# Fitting an antibody to the helices of a Ferrovibrio chaperone

The target was a ubiquinol-cytochrome C chaperone family protein from Ferrovibrio, and the sequence used may represent a single domain. The site was a helical surface on which hydrophobic side chains lay among acidic, basic and polar ones. The binder was an antibody Fv, numbered sequentially along each chain. All structures and changes in binding described here were computed, and none was checked by measurement.

Target sequence: MPDSLDGRFDMIVLHTFLVMRRLRNIVGQGGDQLSQDLFDLLFADMDNNLREIGVGDLGVGKRVKKMAQAFYGRVEAYEAGLLATDDAILTDALTRNLYGTTQPALPNQLAMAAYMRFAGTQLAGQTDTKILAGNVVFPAAPA

Starting design: VH: QVQLVQSGGGLVKPGGSLRLSCAASGFTFFFLDDSWIRQAPGKGLEWVSDIFSITDYTEYADFVKGRLTISRDNVKNSMYLHMNSLRVEDTAVYYCARRLGNVSVWGQGTLVTVSA VL: EIVMTQSPGTLSLSPGETATLSCRASQMVDSNYLAWYQQRRGQAPRLLIYGASTRATDTPDRFRGSGSGTDFILTISRLEPEDFAVYYCQYQDVDDNTFGQGTKLEIK

In silico complex, binder last:
């Protein structure tokens, strides 16, 4: 697992995705709004990593919209990976979105894929009430 | 699956006002923006306005000139187009759309007729 | 502002033939945000292709999108009677939300 500022943020994104995926099963009780609120909180953290590229044509909305579009791509890649039964799609998504431009060893990719699937199962076993209250419990992440 | 159901519309005289509504249902991880698109009779599709999901940042086509205003009510999961100072050339079918990444879901369309 | 220009304006073909529809952007664009829509007479637009080449749900495999940069193509093989409709390309990114003027595919 990468140990860098970007690598720590990518782990936050991955865990945020797992919660959003769980919230999908809580239709009609504010799951959609909570999922959107979670993204809004994540945006404040992502803004810390911004360059000065928007100084001359600063539309806060345009910058946030661009970041949201990129984040959506990560979410869709992880979802496609989790829907597949073989790990090839998920490990490819992890390579692009967690390990950046590095080529991690296959055992690291497989360990992270196994973690994501296990965490998904653990979240599915927690009650809707606990999830909606923000009392989310994750298993320990690989070192 | 996300569905958009539109309401509102109808016949109004020039200078009049209407409010179009679009209710969303179904779950996604999150959506990027909501839009209004219109199509005058026998004409092509024309973008009207967007509203961003996170910050309520809005953009409008130049022809709008403050006459049409997009809004969203997150509690009702609904978007609106507030139409004022309507002109005959605003006669069109109006569609709402919700963008889910690279894919948009569209409402069924609502006819607005502006006629003296 | 990006302008999307479609050609031809009208294309007259028979069922079973292959249609080739063009959409040109006024400048280089990211193909991930290029979409194609079908609009049958009296109906709302229906998404066919997104990301320039990815078929939407329920889009038959005879519809194929291709292209990048400024030039994009929708190819419809083995035309069926229901395929005779108007087709629009759309480019929608952070800065732009624009449609081509449409190509009418009509029966010869």
């Amino acid at each position: 697992m990468p140990d860098s500022l970007d690598g720590r943020f990518d782990m936050i994104v991955l865990h945020t995705f797992l919660v959003m995926r769980r919230l999908r099963n809580i239709v009609g009780q504010g799951g959609d709004q909570l999922s959107q609120d979670l993204f809004d909180l994540l945006f404040a953290d992502m803004d810390n990593n911004l360059r000065e590229i928007g100084v001359g044509d600063l539309g806060v909305g345009k910058r946030v919209k661009k970041m949201a579009q990129a984040f959506y791509g990560r979410v869709e890649a992880y979802e496609a990976g989790l829907l597949a039964t073989d790990d090839a799609i998920l490990t490819d998504a992890l390579t692009r979105n967690l390990y950046g431009t590095t080529q991690p060893a296959l055992p690291n990719q497989l360990a992270m894929a196994a973690y994501m699937r296990f965490a998904g199962t653990q979240l599915a076993g927690q009650t809707d009430t606990k999830i909606l209250a923000g009392n989310v419990v994750f298993p320990a992440a690989p070192a | 699956q996300v569905q958009l159901v539109q309401s509102g519309g109808g016949l109004v005289k020039p200078g009049g006002s209407l409010r179009l509504s679009c209710a969303a249902s179904g779950f996604t991880f999150f959506f990027l923006d909501d839009s209004w698109i219109r199509q005058a009779p026998g004409k092509g599709l024309e973008w009207v306005s967007d509203i961003f999901s996170i910050t309520d940042y809005t953009e409008y086509a130049d022809f709008v000139k403050g006459r049409l205003t997009i809004s969203r009510d997150n509690v009702k999961n609904s978007m609106y187009l507030h139409m004022n100072s309507l002109r005959v050339e605003d006669t069109a079918v109006y569609y709402c759309a919700r963008r889910l990444g690279n894919v948009s879901v569209w409402g069924q369309g609502t006819l607005v007729t502006v006629s003296a | 502002e990006i302008v999307m220009t479609q050609s031809p304006g009208t294309l007259s073909l028979s069922p079973g033939e292959t249609a080739t529809l063009s959409c040109r952007a006024s400048q280089m664009v990211d193909s991930n945000y290029l979409a194609w829509y079908q609009q049958r007479r009296g109906q709302a637009p229906r998404l066919l292709i997104y990301g320039a080449s990815t078929r939407a749900t329920d889009t038959p495999d005879r519809f194929r999108g291709s292209g990048s940069g400024t030039d994009f193509i929708l190819t419809i093989s083995r035309l069926e009677p229901e395929d005779f409709a108007v087709y629009y390309c759309q480019y929608q990114d952070v800065d732009d939300n624009t449609f081509g003027q449409g190509t009418k595919l009509e029966i010869k």

In the starting model, heavy-chain F30 lay against the target's M20, F39, F71 and Y72, and heavy-chain F52 against its V64, K65 and A68. Heavy-chain D33 formed a salt bridge with target K65, and light-chain D95 with target K62. In each round, a script altered the working design, the best found up to that point, and the variant was compared with it.

## Across the heavy-chain loops

Round 1 changed heavy-chain T to H at position 28 and I to N at position 54, and the variant scored about level with the starting design. Position 28 only grazed the target with either side chain. I54 had rested on the target's F39 and D40, whereas the polar N54 kept just D40. That hydrophobic contact with F39 was apparently dispensable, although the other substitution could have masked a cost. Neither was kept.

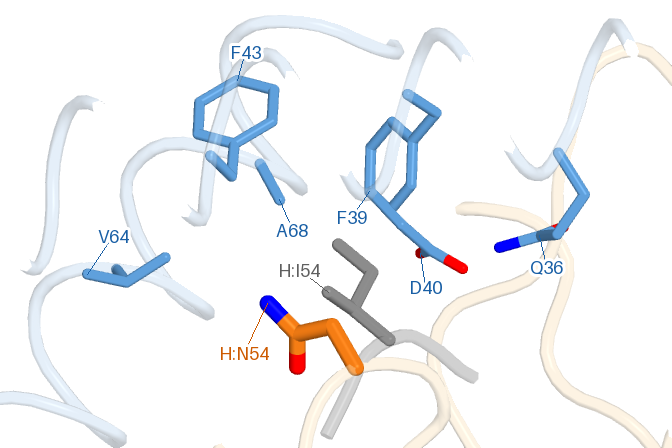
Heavy-chain I to N at position 54 near target F39 and D40, with the old side chain in gray, the new one in orange and target residues in blue. In every panel, a dashed line is a polar contact in that particular model; some don't hold up in repeat predictions, and the text doesn't count them.

In round 2, heavy-chain D to Y at position 33 and G to A at position 101 gave a variant predicted to bind more weakly. D33 had paired with target K65, while G101 had brushed target Y72. The variant could not be placed on the target with confidence, so its contacts were unknown. Replacing a lysine's charge partner with a bulky neutral ring was a plausible cause, but restricting a flexible glycine could also have mattered. Both were discarded.

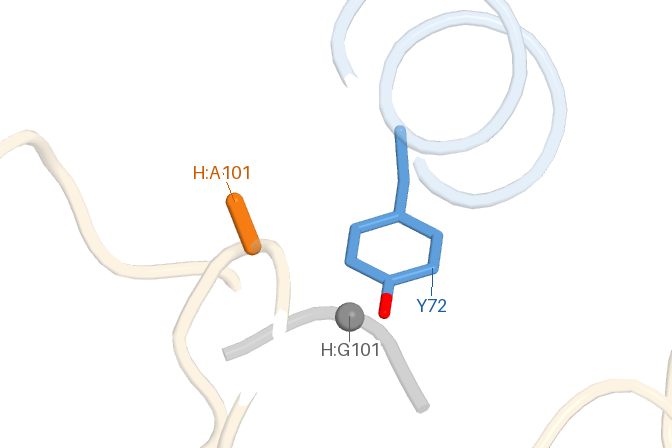
Heavy-chain G to A at position 101, shown with target Y72.

## CDR-H2 and its charged neighbors

Round 3 made one heavy-chain substitution, S to H at position 53, which was predicted to stabilize the complex greatly. The short serine had hardly reached target Q36. Histidine lay against target D40 and hydrogen-bonded to it, and heavy-chain F30 gained a backbone hydrogen bond to Q36. The likely advantage was a donor long enough to reach the carboxylate. This variant became the working design.

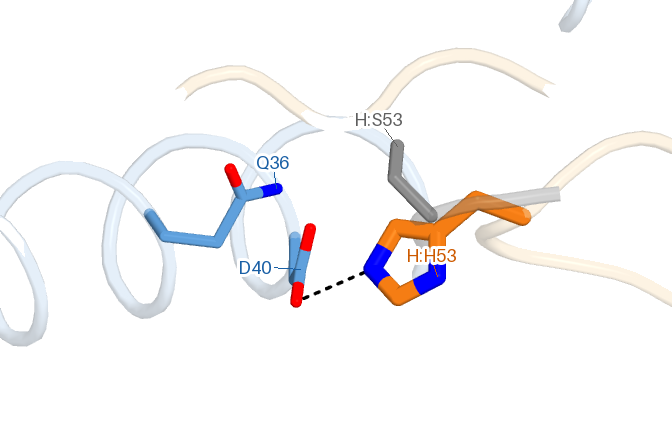
Heavy-chain S to H at position 53, beside target Q36 and D40.

Heavy-chain T to M at position 55 and Y to E at position 57 followed in round 4, and the result scored far below the working design. T55 had touched target D47, but methionine found no stable partner. Y57 had spread across the target's G61, K62 and K65, while glutamate reached only K65, forming a salt bridge. The binder also shifted on the target. A new charge pair seemingly could not replace the broader contact of the original two residues, so they stayed.

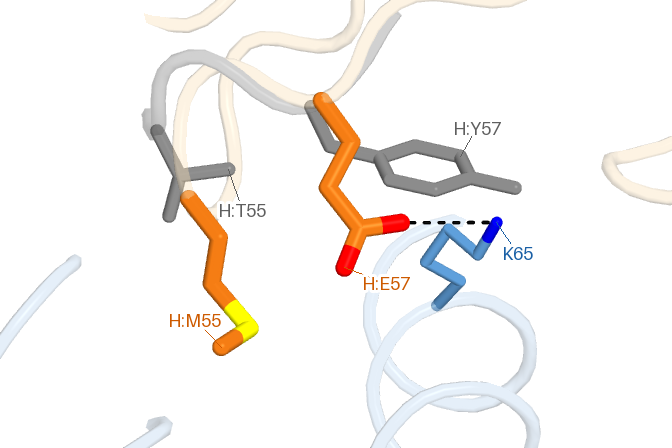
Heavy-chain Y to E at position 57 and T to M at position 55 near target K65, with the old binder laid onto the new pose.

## The surface around target F39

Round 5 tried heavy-chain L to Y at position 32 and R to N at position 99, a pair predicted to destabilize the complex. L32 had nestled among the target's F39, A68 and Y72, and R99 had skimmed target Q69. Neither replacement made lasting contact, although heavy-chain F31 now met A68, Q69 and Y72. Tyrosine may have been too large for the leucine's place, but the round did not separate the two effects. The pair was dropped.

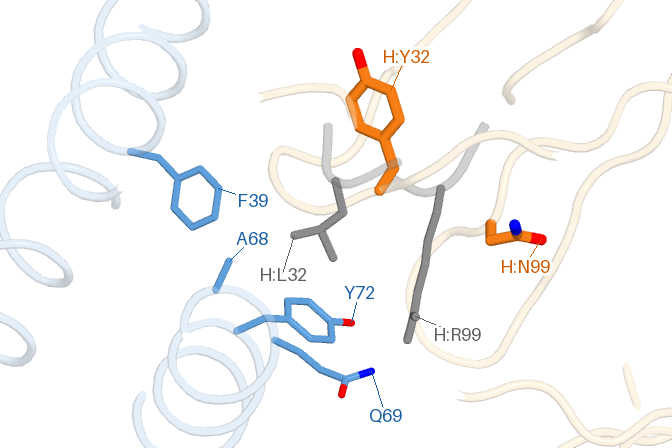
Heavy-chain L to Y at position 32 and R to N at position 99, with target F39, A68, Q69 and Y72.

With heavy-chain I to A at position 54 and V to T at position 103, the round 6 variant was predicted to bind more tightly. Isoleucine had by then been touching the target's F39, D40, F43 and A44, and alanine retained only D40. Position 103 had no consistent contact before or after. Heavy-chain F31 and H53 settled against target Q36, and light-chain V94 gained a backbone hydrogen bond to target Q69. A smaller residue may have let its neighbors seat better, though neither substitution could be credited alone. Both entered the working design.

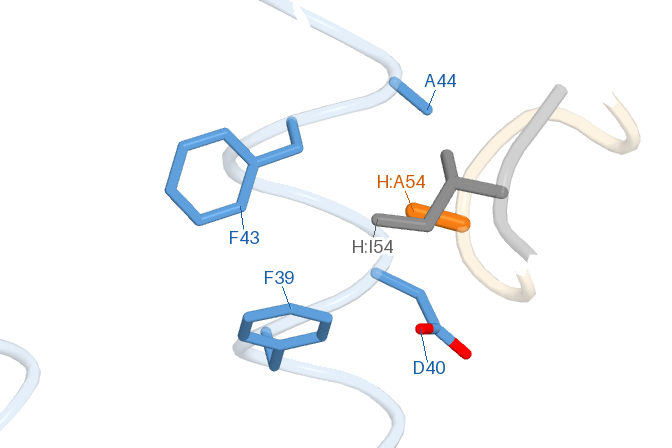
Heavy-chain I to A at position 54, facing target F39, D40, F43 and A44.

## The aromatic stretch of CDR-H1

Round 7 combined heavy-chain F to T at position 31 with light-chain D to E at position 93, and predicted binding was essentially unchanged. Threonine lost the ring's packing against target Q36 but kept the hydrogen bond to it, which came from the binder's backbone and needed no particular side chain. Either acid at light-chain position 93 only brushed target Q69. The working design stayed as it was.

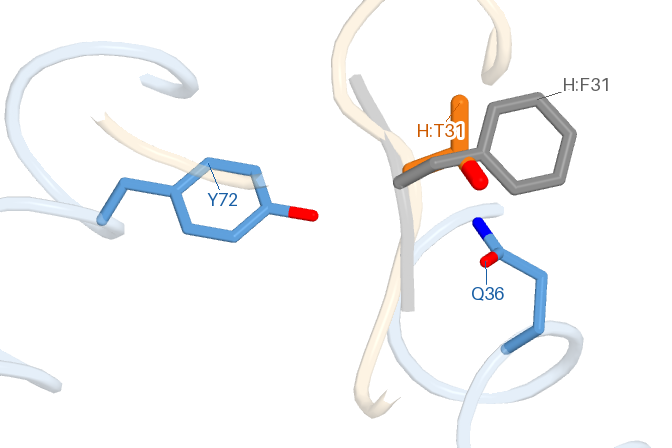
Heavy-chain F to T at position 31, with target Q36 and Y72.

Round 8 changed heavy-chain F to Y at position 29 and L to Y at position 100, and this variant scored above the working design. F29 had contacted the target's M20, R21, R24 and V75, while Y29 kept R24 and V75. Y100, like the leucine before it, only grazed target Y72, and heavy-chain F27 picked up target Q33. Tyrosine's hydroxyl may suit a partly exposed spot beside an arginine, but the contacts did not clearly explain the gain. Both tyrosines were carried forward.

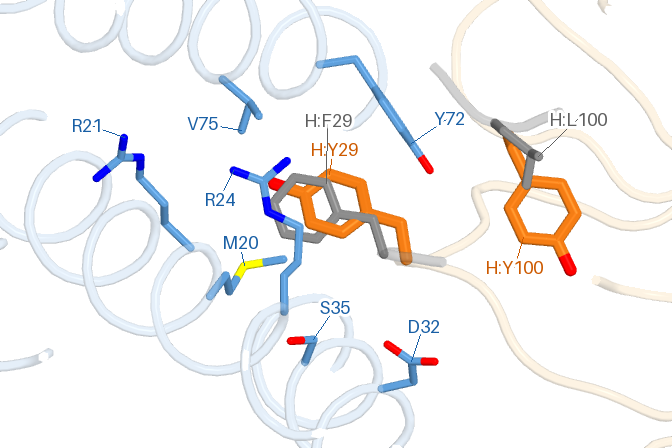
Heavy-chain F to Y at position 29 and L to Y at position 100, with target residues including R24, Y72 and V75.

Heavy-chain Y to F at position 29 and F to I at position 31, in round 9, were predicted to weaken binding. The restored phenylalanine held target R24 but lost V75, while I31 preserved both the packing and the backbone bond with target Q36. Heavy-chain R99 also lost a hydrogen bond to target Q69. The result fitted a preference for tyrosine at position 29 without isolating it, and neither substitution was retained.

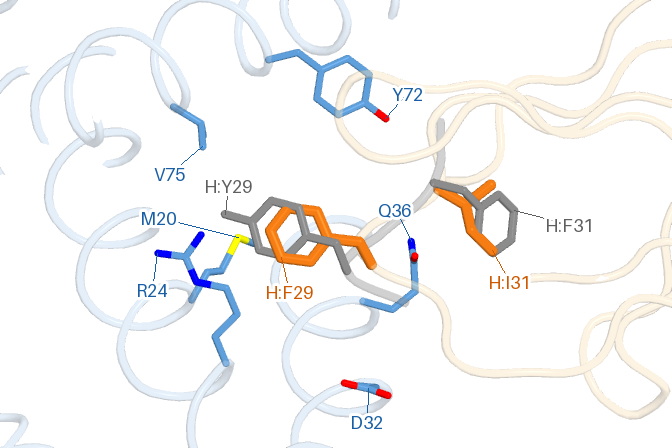
Heavy-chain Y to F at position 29 and F to I at position 31, near target R24, Q36 and V75.

## From target K65 across to F71

In round 10, heavy-chain F to D at position 52 was predicted to destabilize the complex severely. The ring had covered the target's V64, K65 and A68. Aspartate formed a salt bridge with K65 but gave up that packing, and the binder moved, loosening the hold of heavy-chain F30 and L32 on target Y72. Covering this patch, which includes the lysine's hydrocarbon stem, appeared to matter more than adding another counter-charge. F52 stayed.

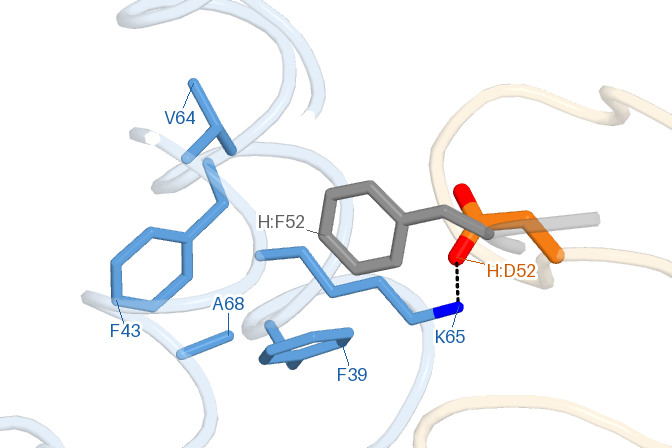
Heavy-chain F to D at position 52, with target V64, K65 and A68.

Round 11 substituted heavy-chain F to V at position 30 and F to E at position 31, and the variant scored below the working design. Valine still touched the target's M20, F39 and Y72, but it lost F71 and Q36 while gaining S35. E31 kept the existing contacts with Q36. New hydrogen bonds to target E76, from heavy-chain N102 and light-chain Y50, did not make up the difference. Valine probably underfilled the aromatic cluster, though the added charge may have contributed. Both were set aside.

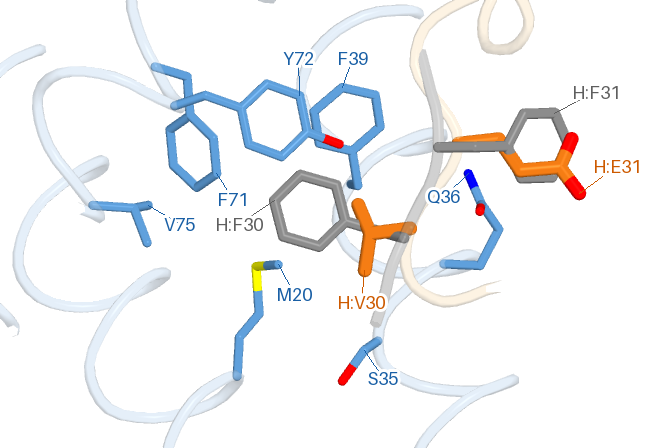
Heavy-chain F to V at position 30 and F to E at position 31, among target M20, Q36, F39, F71 and Y72.

The round 12 variant, with heavy-chain F to T at position 52, was predicted to bind much more weakly. Threonine scarcely reached target K65 and left V64 and A68 uncovered. Because a neutral residue fared poorly here just as aspartate had, the missing hydrophobic ring was the likeliest common cause. Phenylalanine was again retained.

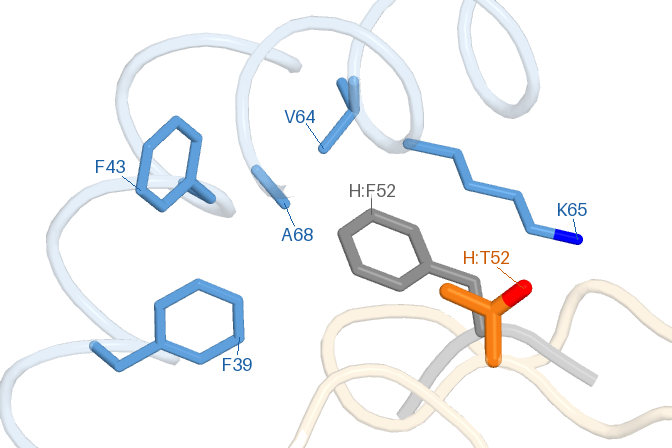
Heavy-chain F to T at position 52, beside target V64, K65 and A68.

## Polar contacts at target Q69 and D40

Round 13 replaced heavy-chain R with Y at position 99 and left the predicted stability about the same. Arginine had hydrogen-bonded to target Q69 while sitting close to the like charge of target K65. Tyrosine made no persistent contact, so the lost bond and the relieved repulsion may have canceled. It was not adopted.

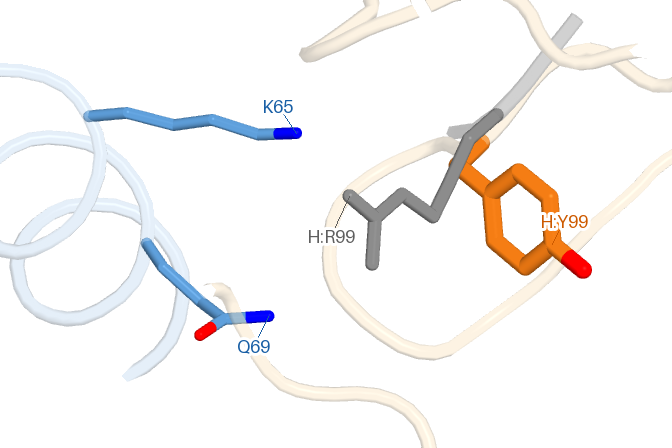
Heavy-chain R to Y at position 99, near target K65 and Q69.

For round 14, heavy-chain H to R at position 53 scored on a par with the working design. Arginine kept the contact with target Q36, added packing on F39 and D40, and replaced the hydrogen bond to D40 with a salt bridge. Reaching D40 with a donor seemed sufficient, with no evident bonus for a full charge. Histidine remained.

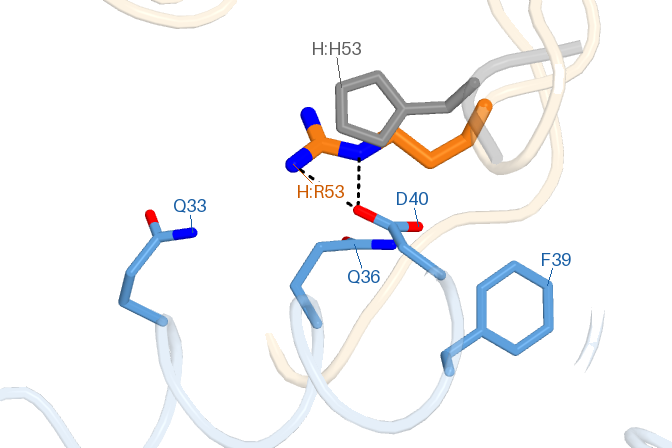
Heavy-chain H to R at position 53, with target Q36, F39 and D40.

## The whole interface

The best design overall came from round 8. It carried heavy-chain Y29, H53, A54, Y100 and T103, had a confidently modelled interface, and was predicted to bind far more tightly than the starting design.

Final design: VH: QVQLVQSGGGLVKPGGSLRLSCAASGFTYFFLDDSWIRQAPGKGLEWVSDIFHATDYTEYADFVKGRLTISRDNVKNSMYLHMNSLRVEDTAVYYCARRYGNTSVWGQGTLVTVSA VL: EIVMTQSPGTLSLSPGETATLSCRASQMVDSNYLAWYQQRRGQAPRLLIYGASTRATDTPDRFRGSGSGTDFILTISRLEPEDFAVYYCQYQDVDDNTFGQGTKLEIK

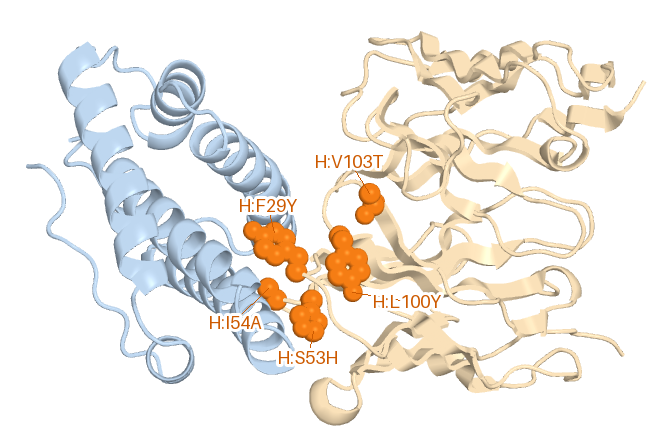
The final complex, with the target in pale blue, the binder in pale orange and the side chains that differ from the start as orange spheres.

The clearest preferences in the predictions lay in CDR-H2. They favored a large hydrophobic ring at heavy-chain position 52, over the target's V64, K65 and A68, and a long hydrogen-bond donor at position 53, histidine or arginine, reaching target D40.

Paired substitutions gave less certain support for heavy-chain F30 in the target's aromatic cluster, L32 against A68 and Y72, D33 opposite K65, and T55 and Y57 beside D47 and K62. Heavy-chain Y29 and a small residue at position 54 also appeared favorable, each alongside a CDR-H3 substitution. Heavy-chain position 31 held target Q36 through its backbone with every side chain tried, and position 99 tolerated tyrosine.

Above all, the predictions argued against shrinking the ring at heavy-chain position 52 or trading aromatic packing for another salt bridge to target K65. More tentatively, they disfavored bulky rings at heavy-chain positions 32 and 33.